Nanobody design against the Streptococcus toxin to DNA-damage-inducible protein J

The target was the toxin to DNA-damage-inducible protein J, from Streptococcus.

Target sequence: MESKIYEIRYSSQVAQTLLEIRDYIFEISKSENIADKNIEKIIKGIEVLKLFPEAGFNADKKFGKKIDEKRSIRGITLKKNYIALYDIDDKNFVVNIRYLLATKSDYMKLFK

Starting nanobody, numbered sequentially rather than by an antibody scheme: QVQLVETGGGLVQPGGSLRLSCTASGFTFSKYSMNWVRQAPGKGLEWLSGIDKDGDAPYYADSVKGRFTISRDNAKNTLYLQMNSLQPDDTAVYFCARFDLSSTNRPKQYWGQGTQVTVSS

The predicted pose of the binder on its target:
């Protein structure tokens, strides 16, 4: 039994957010090892989408509005502290990670 | 050779609980992330939960978060899924799986044969 394999692509915004999260964890822990391990876990949580791009929730439905005009946006909760928002390009077998948000932030302001 | 064997399925009433076990052999269990996936009758595969090699910070699909708990005992080469508040739409074959997603351009998948869970009054 095998599933289709999707490529994960990170937006430049998400790549920058990952660096900022790493720096924040380093600031509070004073440990590169702890910071790196936390980033590794976030990335590993996203990697399930390579096999199961529909593992997340329908973000448009959960937030009660269309986040993007052209594509349905899905979300996946990571380490209970973060949400990754993504779309699925089934024709090219690509999952685009569009946003990485802290669960305790006021991220709904980003979506009007 | 990699072997994964699920046990603990059965018939349960709505609102009930079951604990699934998956015994692993043929590889160093403690070095790999592990997953639970289910397939309801006439449906596709649904990923449920994953846990890394250390057993911390497990991940859950939204449909089971708060009701299901994944855990592992590396000394016993065993993966667990505690399922609470079961409902009829949790009826499915439940699979234990190992996914090697970061080691090659072509990820490898190892599956157990599954255990049937039926939730019915």
């Amino acid at each position: 039994m095998e599933s289709k394999i999707y490529e994960i692509r990170y937006s430049s915004q998400v790549a920058q957010t990952l660096l900022e999260i790493r720096d924040y964890i380093f600031e509070i822990s004073k440990s590169e090892n702890i910071a790196d391990k936390n980033i590794e876990k976030i990335i590993k949580g996203i990697e399930v989408l390579k096999l199961f791009p529909e593992a997340g929730f329908n973000a448009d439905k959960k937030f009660g509005k269309k986040i993007d005009e052209k594509r349905s946006i899905r979300g996946i909760t990571l380490k209970k502290n973060y949400i990754a928002l993504y779309d699925i390009d089934d024709k090219n077998f690509v999952v685009n990670i569009r946003y990485l948000l802290a669960t305790k932030s006021d991220y709904m302001k980003l979506f009007k | 050779q990699v072997q994964l064997v699920e046990t603990g399925g059965g018939l349960v009433q709505p609102g009930g609980s079951l604990r699934l076990s998956c015994t692993a052999s043929g590889f160093t269990f403690s070095k790999y992330s592990m997953n639970w996936v289910r397939q309801a009758p006439g449906k596709g595969l649904e990923w449920l939960s994953g846990i890394d090699k250390d057993g911390d910070a497990p991940y859950y699909a939204d449909s089971v978060k708060g009701r299901f708990t994944i855990s592992r005992d590396n000394a016993k080469n065993t993966l667990y899924l505690q399922m609470n508040s079961l409902q009829p739409d949790d009826t499915a074959v439940y699979f234990c799986a190992r996914f090697d997603l970061s080691s090659t351009n072509r990820p490898k998948q190892y599956w157990g044969q599954g255990t049937q869970v039926t939730v019915s009054s």

Every structure and every verdict on binding here came from computation, not from experiment.

Design 1 made the mutations S33->D + K53->H + Q109->E and outperformed the starting nanobody in silico. In CDR1, S33 had held no lasting contact, whereas D33 formed a salt bridge with target K44. H53 in CDR2 only grazed that lysine. In CDR3, E109 still lay against target L51 but gave up the glutamine's contact with target E2 and its hydrogen bond to the target S3 backbone. The new charge pair was a plausible source of the gain, though the mutations were not separated. This design became the parent sequence.

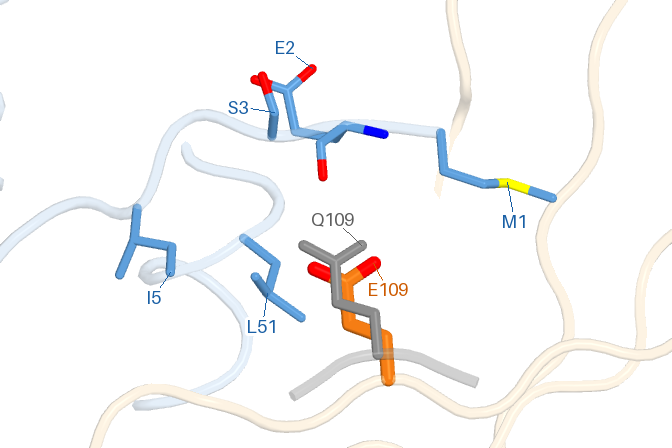
Q109->E beside target M1, E2, S3, I5 and L51, with the old side chain in gray, the new one in orange and target residues in blue. Only one of the repeated predictions is pictured each time, with dashes for its possible hydrogen bonds; a bond that most other predictions lack is treated as absent in the text.

Design 2, D56->V + S102->D, was strongly disfavored by the calculation. In the parent sequence, D56 in CDR2 had paired with target K41, and S102 in CDR3 had made a backbone hydrogen bond to target K50. The variant could not be placed reliably on the target. Losing the salt bridge, or putting an acid near target E47, may have been responsible.

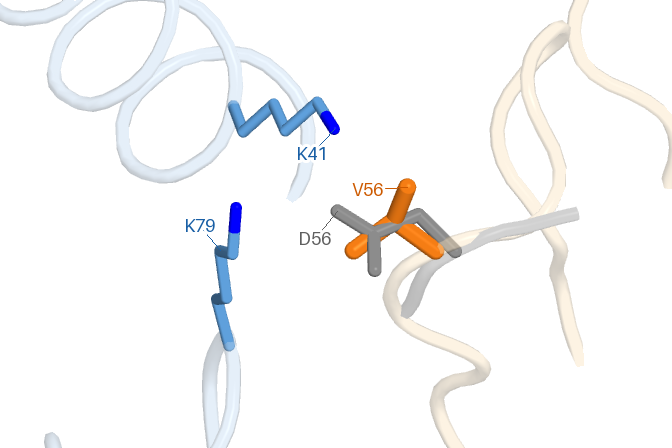
D56->V laid onto the parent's pose, near target K41 and K79.

Design 3 carried E109->A, and the predicted effect was strongly negative. E109 had rested against target L51, and with alanine no dependable binding pose emerged. A methyl group was probably too short to fill the space that glutamine and glutamate had both occupied.

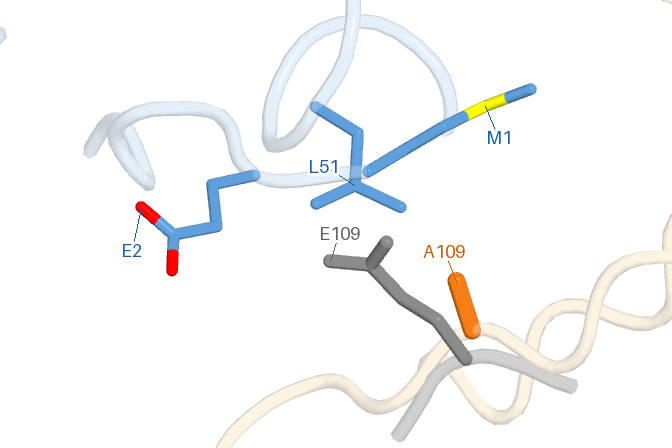
E109->A with target M1, E2 and L51.

With F99->V, design 4 underperformed by a wide margin in silico. The ring of F99 in CDR3 had covered target L51 and F52, a hydrophobic patch, and the valine variant had no trustworthy pose. Valine is also hydrophobic, but it is short and branches next to the backbone, so it may have lacked the reach.

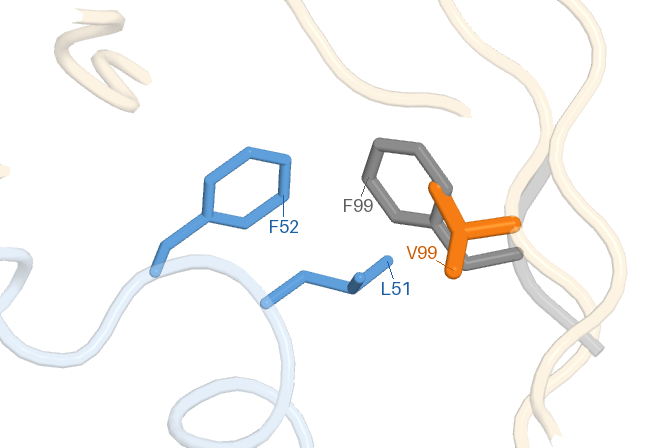
F99->V beside target L51 and F52.

Design 5, R106->Q, had a neutral predicted effect. R106 in CDR3 had leaned on target I5, which glutamine only brushed. Neither that packing nor the positive charge appeared to matter much, and the parent sequence kept its arginine.

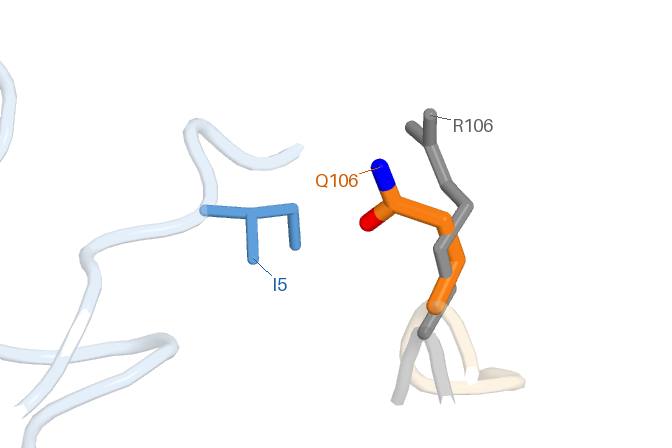
R106->Q next to target I5.

Design 6 introduced F99->Y, which the calculation strongly disfavored. Where phenylalanine had sat against target L51 and F52, tyrosine left the binding geometry unresolved. The two differ by one hydroxyl, suggesting that this hydrophobic site had either no room or no hydrogen-bond partner for a polar tip.

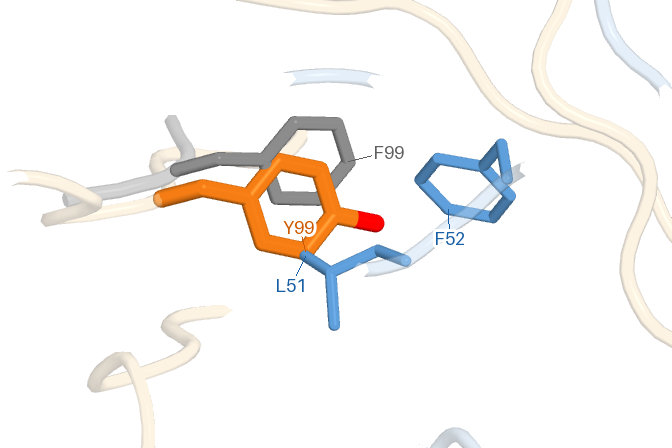
F99->Y beside target L51 and F52.

For design 7, D33->H, the predicted effect was negative. The salt bridge to target K44 disappeared, and histidine found no stable contact in its place. Being mostly neutral, histidine offers a lysine little electrostatic attraction. This single mutation supported the idea that D33 had contributed to the gain in design 1.

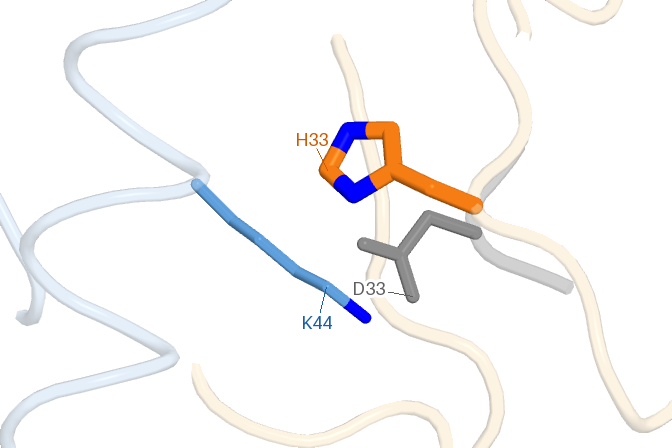
D33->H near target K44.

Design 8, D56->S, underperformed the parent sequence in silico. Serine still reached target K41, through a hydrogen bond instead of a salt bridge, and binder A57 gained packing against the same lysine. These contacts apparently did not make up for the missing negative charge.

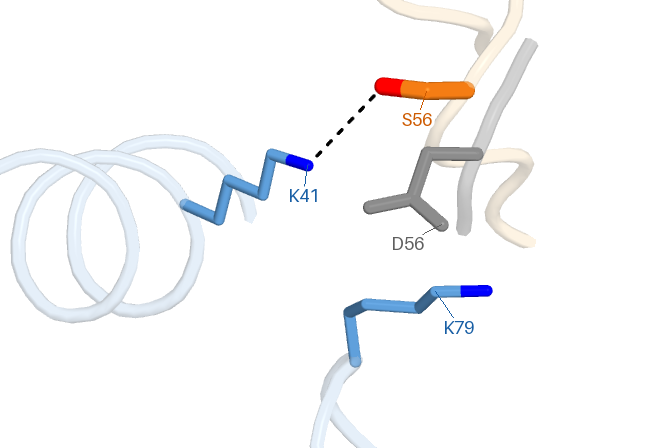
D56->S with target K41 and K79.

Design 9 combined F99->L + S103->G and was favored by the calculation. L99 kept the packing against target L51 but not against target F52, while G103 shed the serine's faint contacts with target E47 and K50. Nearby, the backbone hydrogen bond to target K50 passed from binder S102 to L101, and S102 gained a hydrogen bond to target E47. Binder D33 also added packing against target K44.

Leucine is longer than valine and lacks tyrosine's hydroxyl, which may be why it was accepted, and glycine may have let the loop settle differently. Neither mutation was tested alone, and both entered the parent sequence.

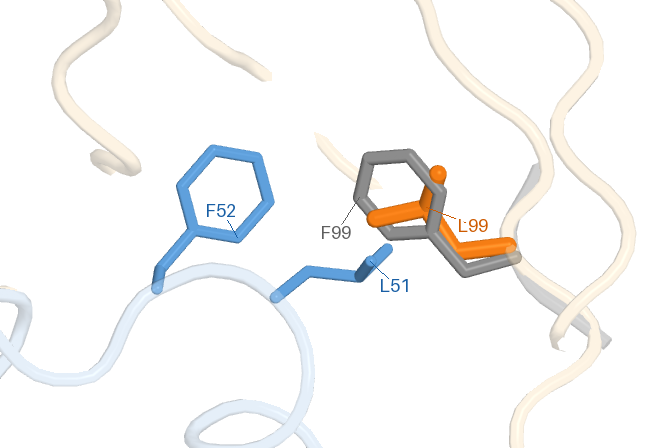
F99->L beside target L51 and F52.

In design 10, D56->Q + A57->Q + L101->Y had a negative predicted effect. Q56 lost the salt bridge to target K41, and another from binder D54 to that lysine went too. Q57 only skimmed target K79, where alanine had packed. Y101 lay against target E47, V48, K50 and L51, a wider surface than leucine had covered, but its backbone hydrogen bond to K50 was gone, as was the bond from binder S102 to target E47. Broader packing seemed a poor exchange for these polar contacts.

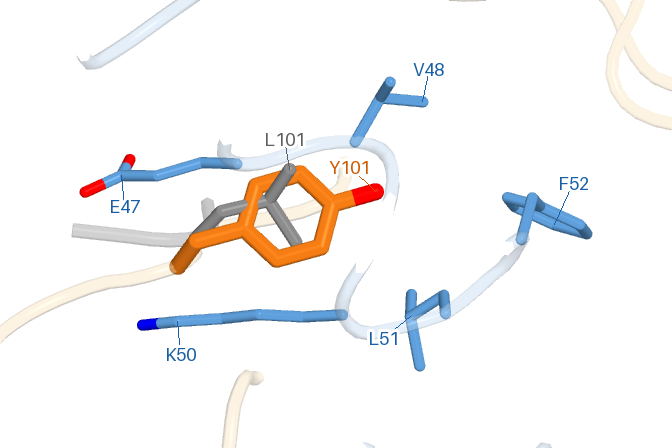
L101->Y among target E47, V48, K50, L51 and F52.

Design 11, D52->W + L101->N + S102->R, underperformed severely in silico. Beforehand, D52 had formed a salt bridge with target K41, L101 had packed against target E47 and L51, and S102 had hydrogen-bonded to that E47. Afterwards there was no credible pose to inspect. An acid, a hydrophobic side chain and a small polar one had been replaced together, so the blame could not be divided.

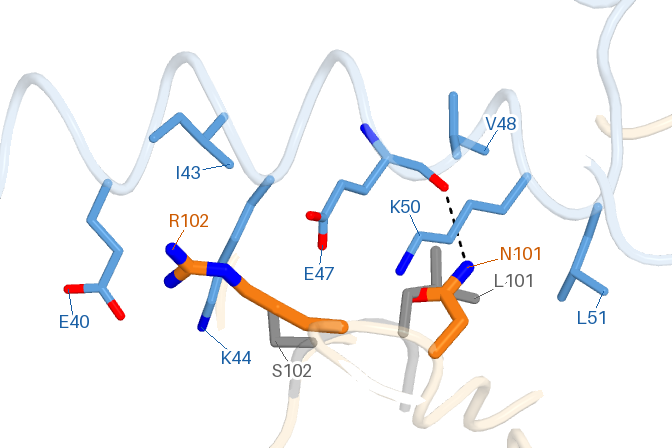
L101->N + S102->R with target residues including K44, E47, K50 and L51.

Design 12 carried D56->P + E109->L and was heavily disfavored by the calculation. The mutations removed an acid paired with target K41 and a glutamate that, in this parent, both touched target L51 and hydrogen-bonded to target S3. The complex could not be modelled with confidence. Proline might also have distorted CDR2, and a leucine side chain cannot hydrogen-bond.

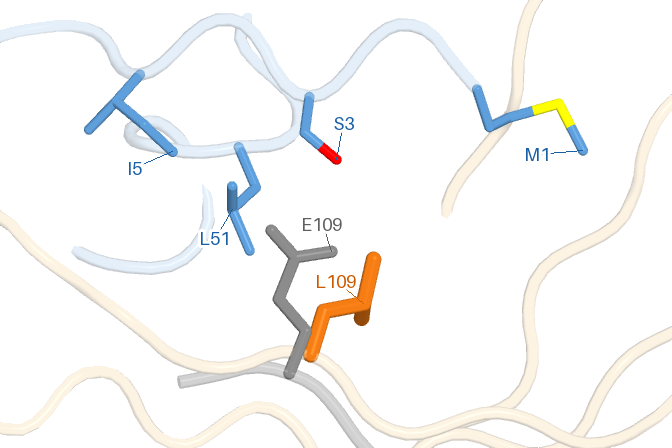
E109->L near target M1, S3, I5 and L51.

Design 13 made the mutation P58->T, and the predicted effect was positive. Neither residue at this CDR2 position held a lasting contact with the target, although neighboring A57 gained packing against target K41. The contacts did not fully explain the result, but releasing proline's backbone constraint may have helped the loop fit. T58 was carried into the parent sequence.

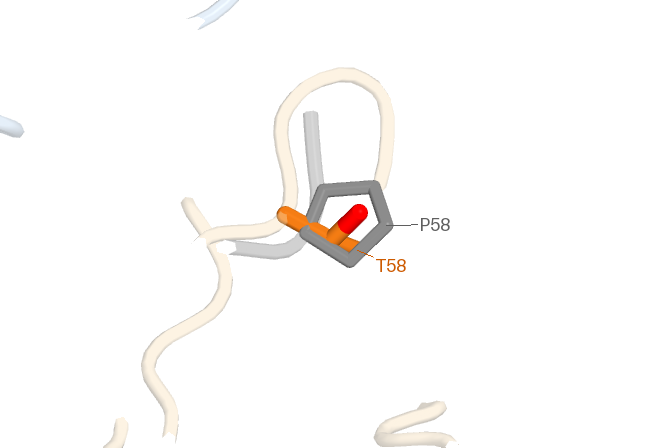
P58->T, with no target residue close enough to be drawn.

With D33->E + S102->R, design 14 underperformed in silico. E33 kept the negative charge but hardly reached target K44, losing aspartate's packing and salt bridge. R102 traded serine's hydrogen bond to target E47 for glancing contacts with target E40, E47 and K50, and binder D54 lost its bridge to target K41. Both new side chains were longer than the old, which suggested that complementary charge needed the right geometry to be useful.

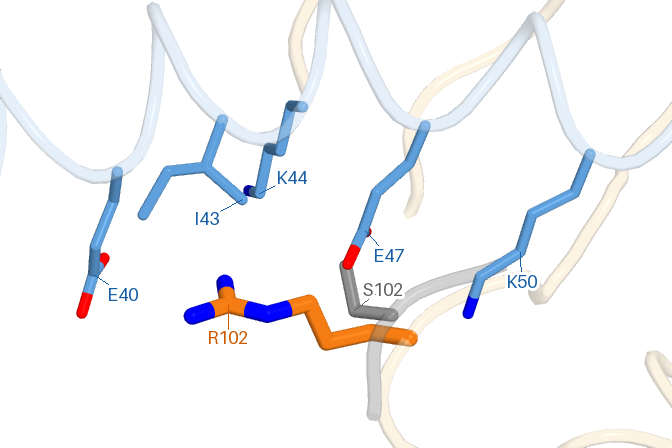
S102->R near target E40, I43, K44, E47 and K50.

Design 15, D33->N + P107->S, had a large negative predicted effect. Asparagine, similar to aspartate in shape but uncharged, made only marginal contact with target K44, and S107 lost proline's packing against target I5. Binder D52 picked up a salt bridge to target K44, but binder D54, F95 and S102 lost their respective interactions with target K41, M1 and E47. Either mutation could have driven this widespread loosening.

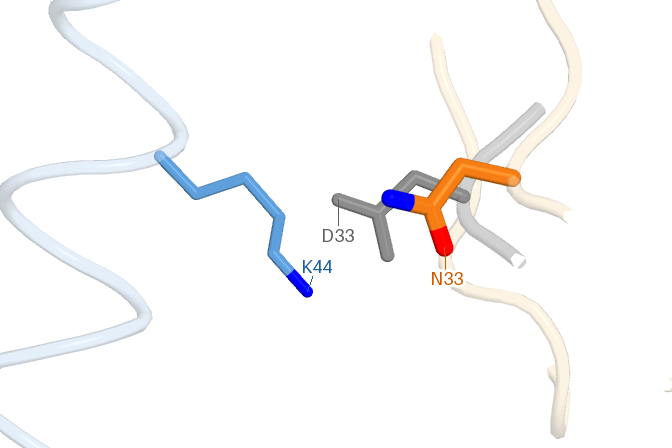
D33->N beside target K44.

Design 16 brought together A57->V + S102->A + E109->H, and the calculation strongly disfavored it. V57 kept contact with target K41 and added target K79, while H109 still lay against target L51. However, the hydrogen bonds from position 102 to target E47 and from position 109 to target S3 were lost, along with the bridge from binder D54 to target K41. As in design 10, added packing did not appear to offset lost polar contacts.

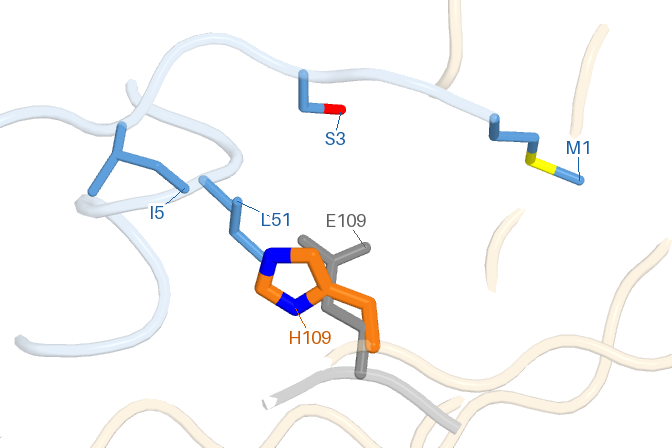
E109->H with target M1, S3, I5 and L51.

Design 17, D33->V + D56->F + L101->Y, greatly underperformed in silico. Hydrophobic residues replaced the acids that had paired with target K44 and K41, and tyrosine replaced the leucine lying against target E47 and L51. No reliable pose was found. The loss was consistent with the single mutations at positions 33 and 56, though Y101 may have contributed.

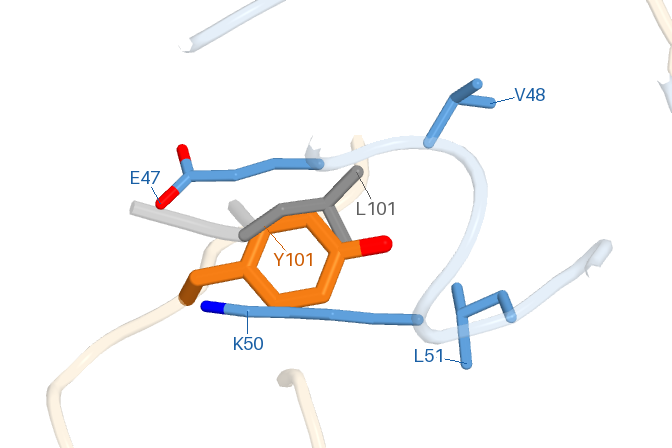
L101->Y laid onto the parent's pose, near target E47, V48, K50 and L51.

In design 18, Y59->W + S102->V left the prediction about unchanged. Y59 in CDR2 had hydrogen-bonded to the backbone of target K41 and rested on target G45. Tryptophan lost the bond but spread across target K41, K44 and G45. V102 exchanged the hydrogen bond to target E47 for packing against target K44, and binder L101 gained contact with target V48. Here the new packing may have balanced the lost bonds. The parent sequence was retained.

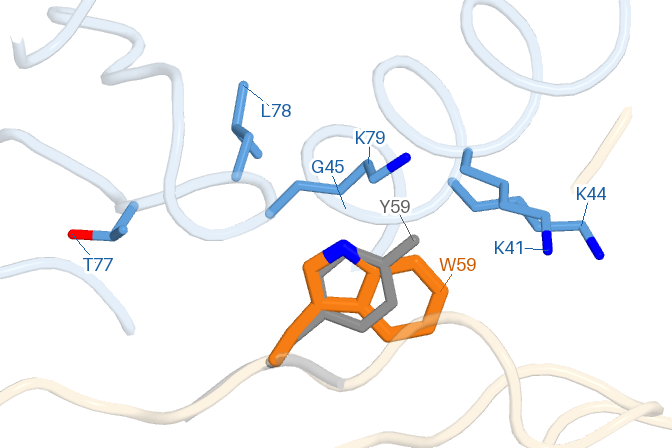
Y59->W among target K41, K44, G45, T77, L78 and K79.

Design 19, Y59->N, was disfavored by the calculation. Asparagine gave up tyrosine's contacts with K41 and G45 on the target helix and instead hydrogen-bonded to the backbone of T77 and K79 on a target strand. Together with design 18, this suggested that the position benefited from a large ring covering the helix where glycine left it open.

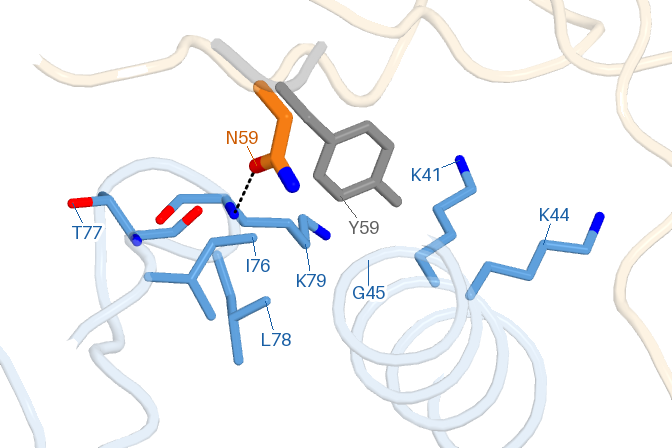
Y59->N with target residues including K41, G45, T77 and K79.

The best overall was design 13, which carried S33->D + K53->H + P58->T + F99->L + S103->G + Q109->E. It far outperformed the starting nanobody in silico, although its interface was predicted with only moderate confidence.

Final sequence: QVQLVETGGGLVQPGGSLRLSCTASGFTFSKYDMNWVRQAPGKGLEWLSGIDHDGDATYYADSVKGRFTISRDNAKNTLYLQMNSLQPDDTAVYFCARLDLSGTNRPKEYWGQGTQVTVSS

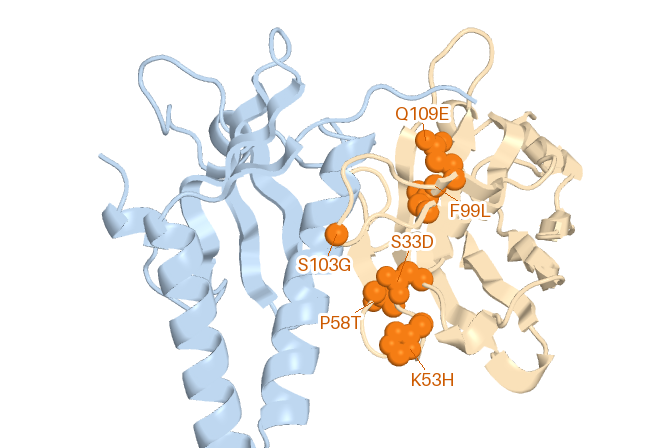
The whole final complex, with the target in pale blue, the binder in pale orange and the side chains that differ from the start as orange spheres.

The predictions favored a binder that met the target's helical lysines with short acids: D33 against target K44, and D52, D54 and D56 around target K41. Single mutations supported this at positions 33 and 56. They also favored a large aromatic residue at binder position 59, over target G45, and threonine rather than proline at position 58.

Around target L51, the favored binder offered L99, L101 and E109. Position 99 appeared to need a nonpolar side chain with enough reach, such as leucine or phenylalanine, and position 109 a long polar one able to hydrogen-bond to target S3. The case for L101 was less direct, since it was never mutated alone. The binder's framework also took part in the modelled interface, with V37 and W47 on target F52, L45, F95 and W111 on target M1, and D62 paired with target K62, but these positions went untested.

The calculations argued against removing the charge at binder positions 33 or 56, placing valine or tyrosine at 99, shortening 109 to alanine, or replacing the ring at 59 with asparagine. Charged residues at 102 appeared only in disfavored combinations, and designs that traded polar contacts for extra bulk at best broke even in silico.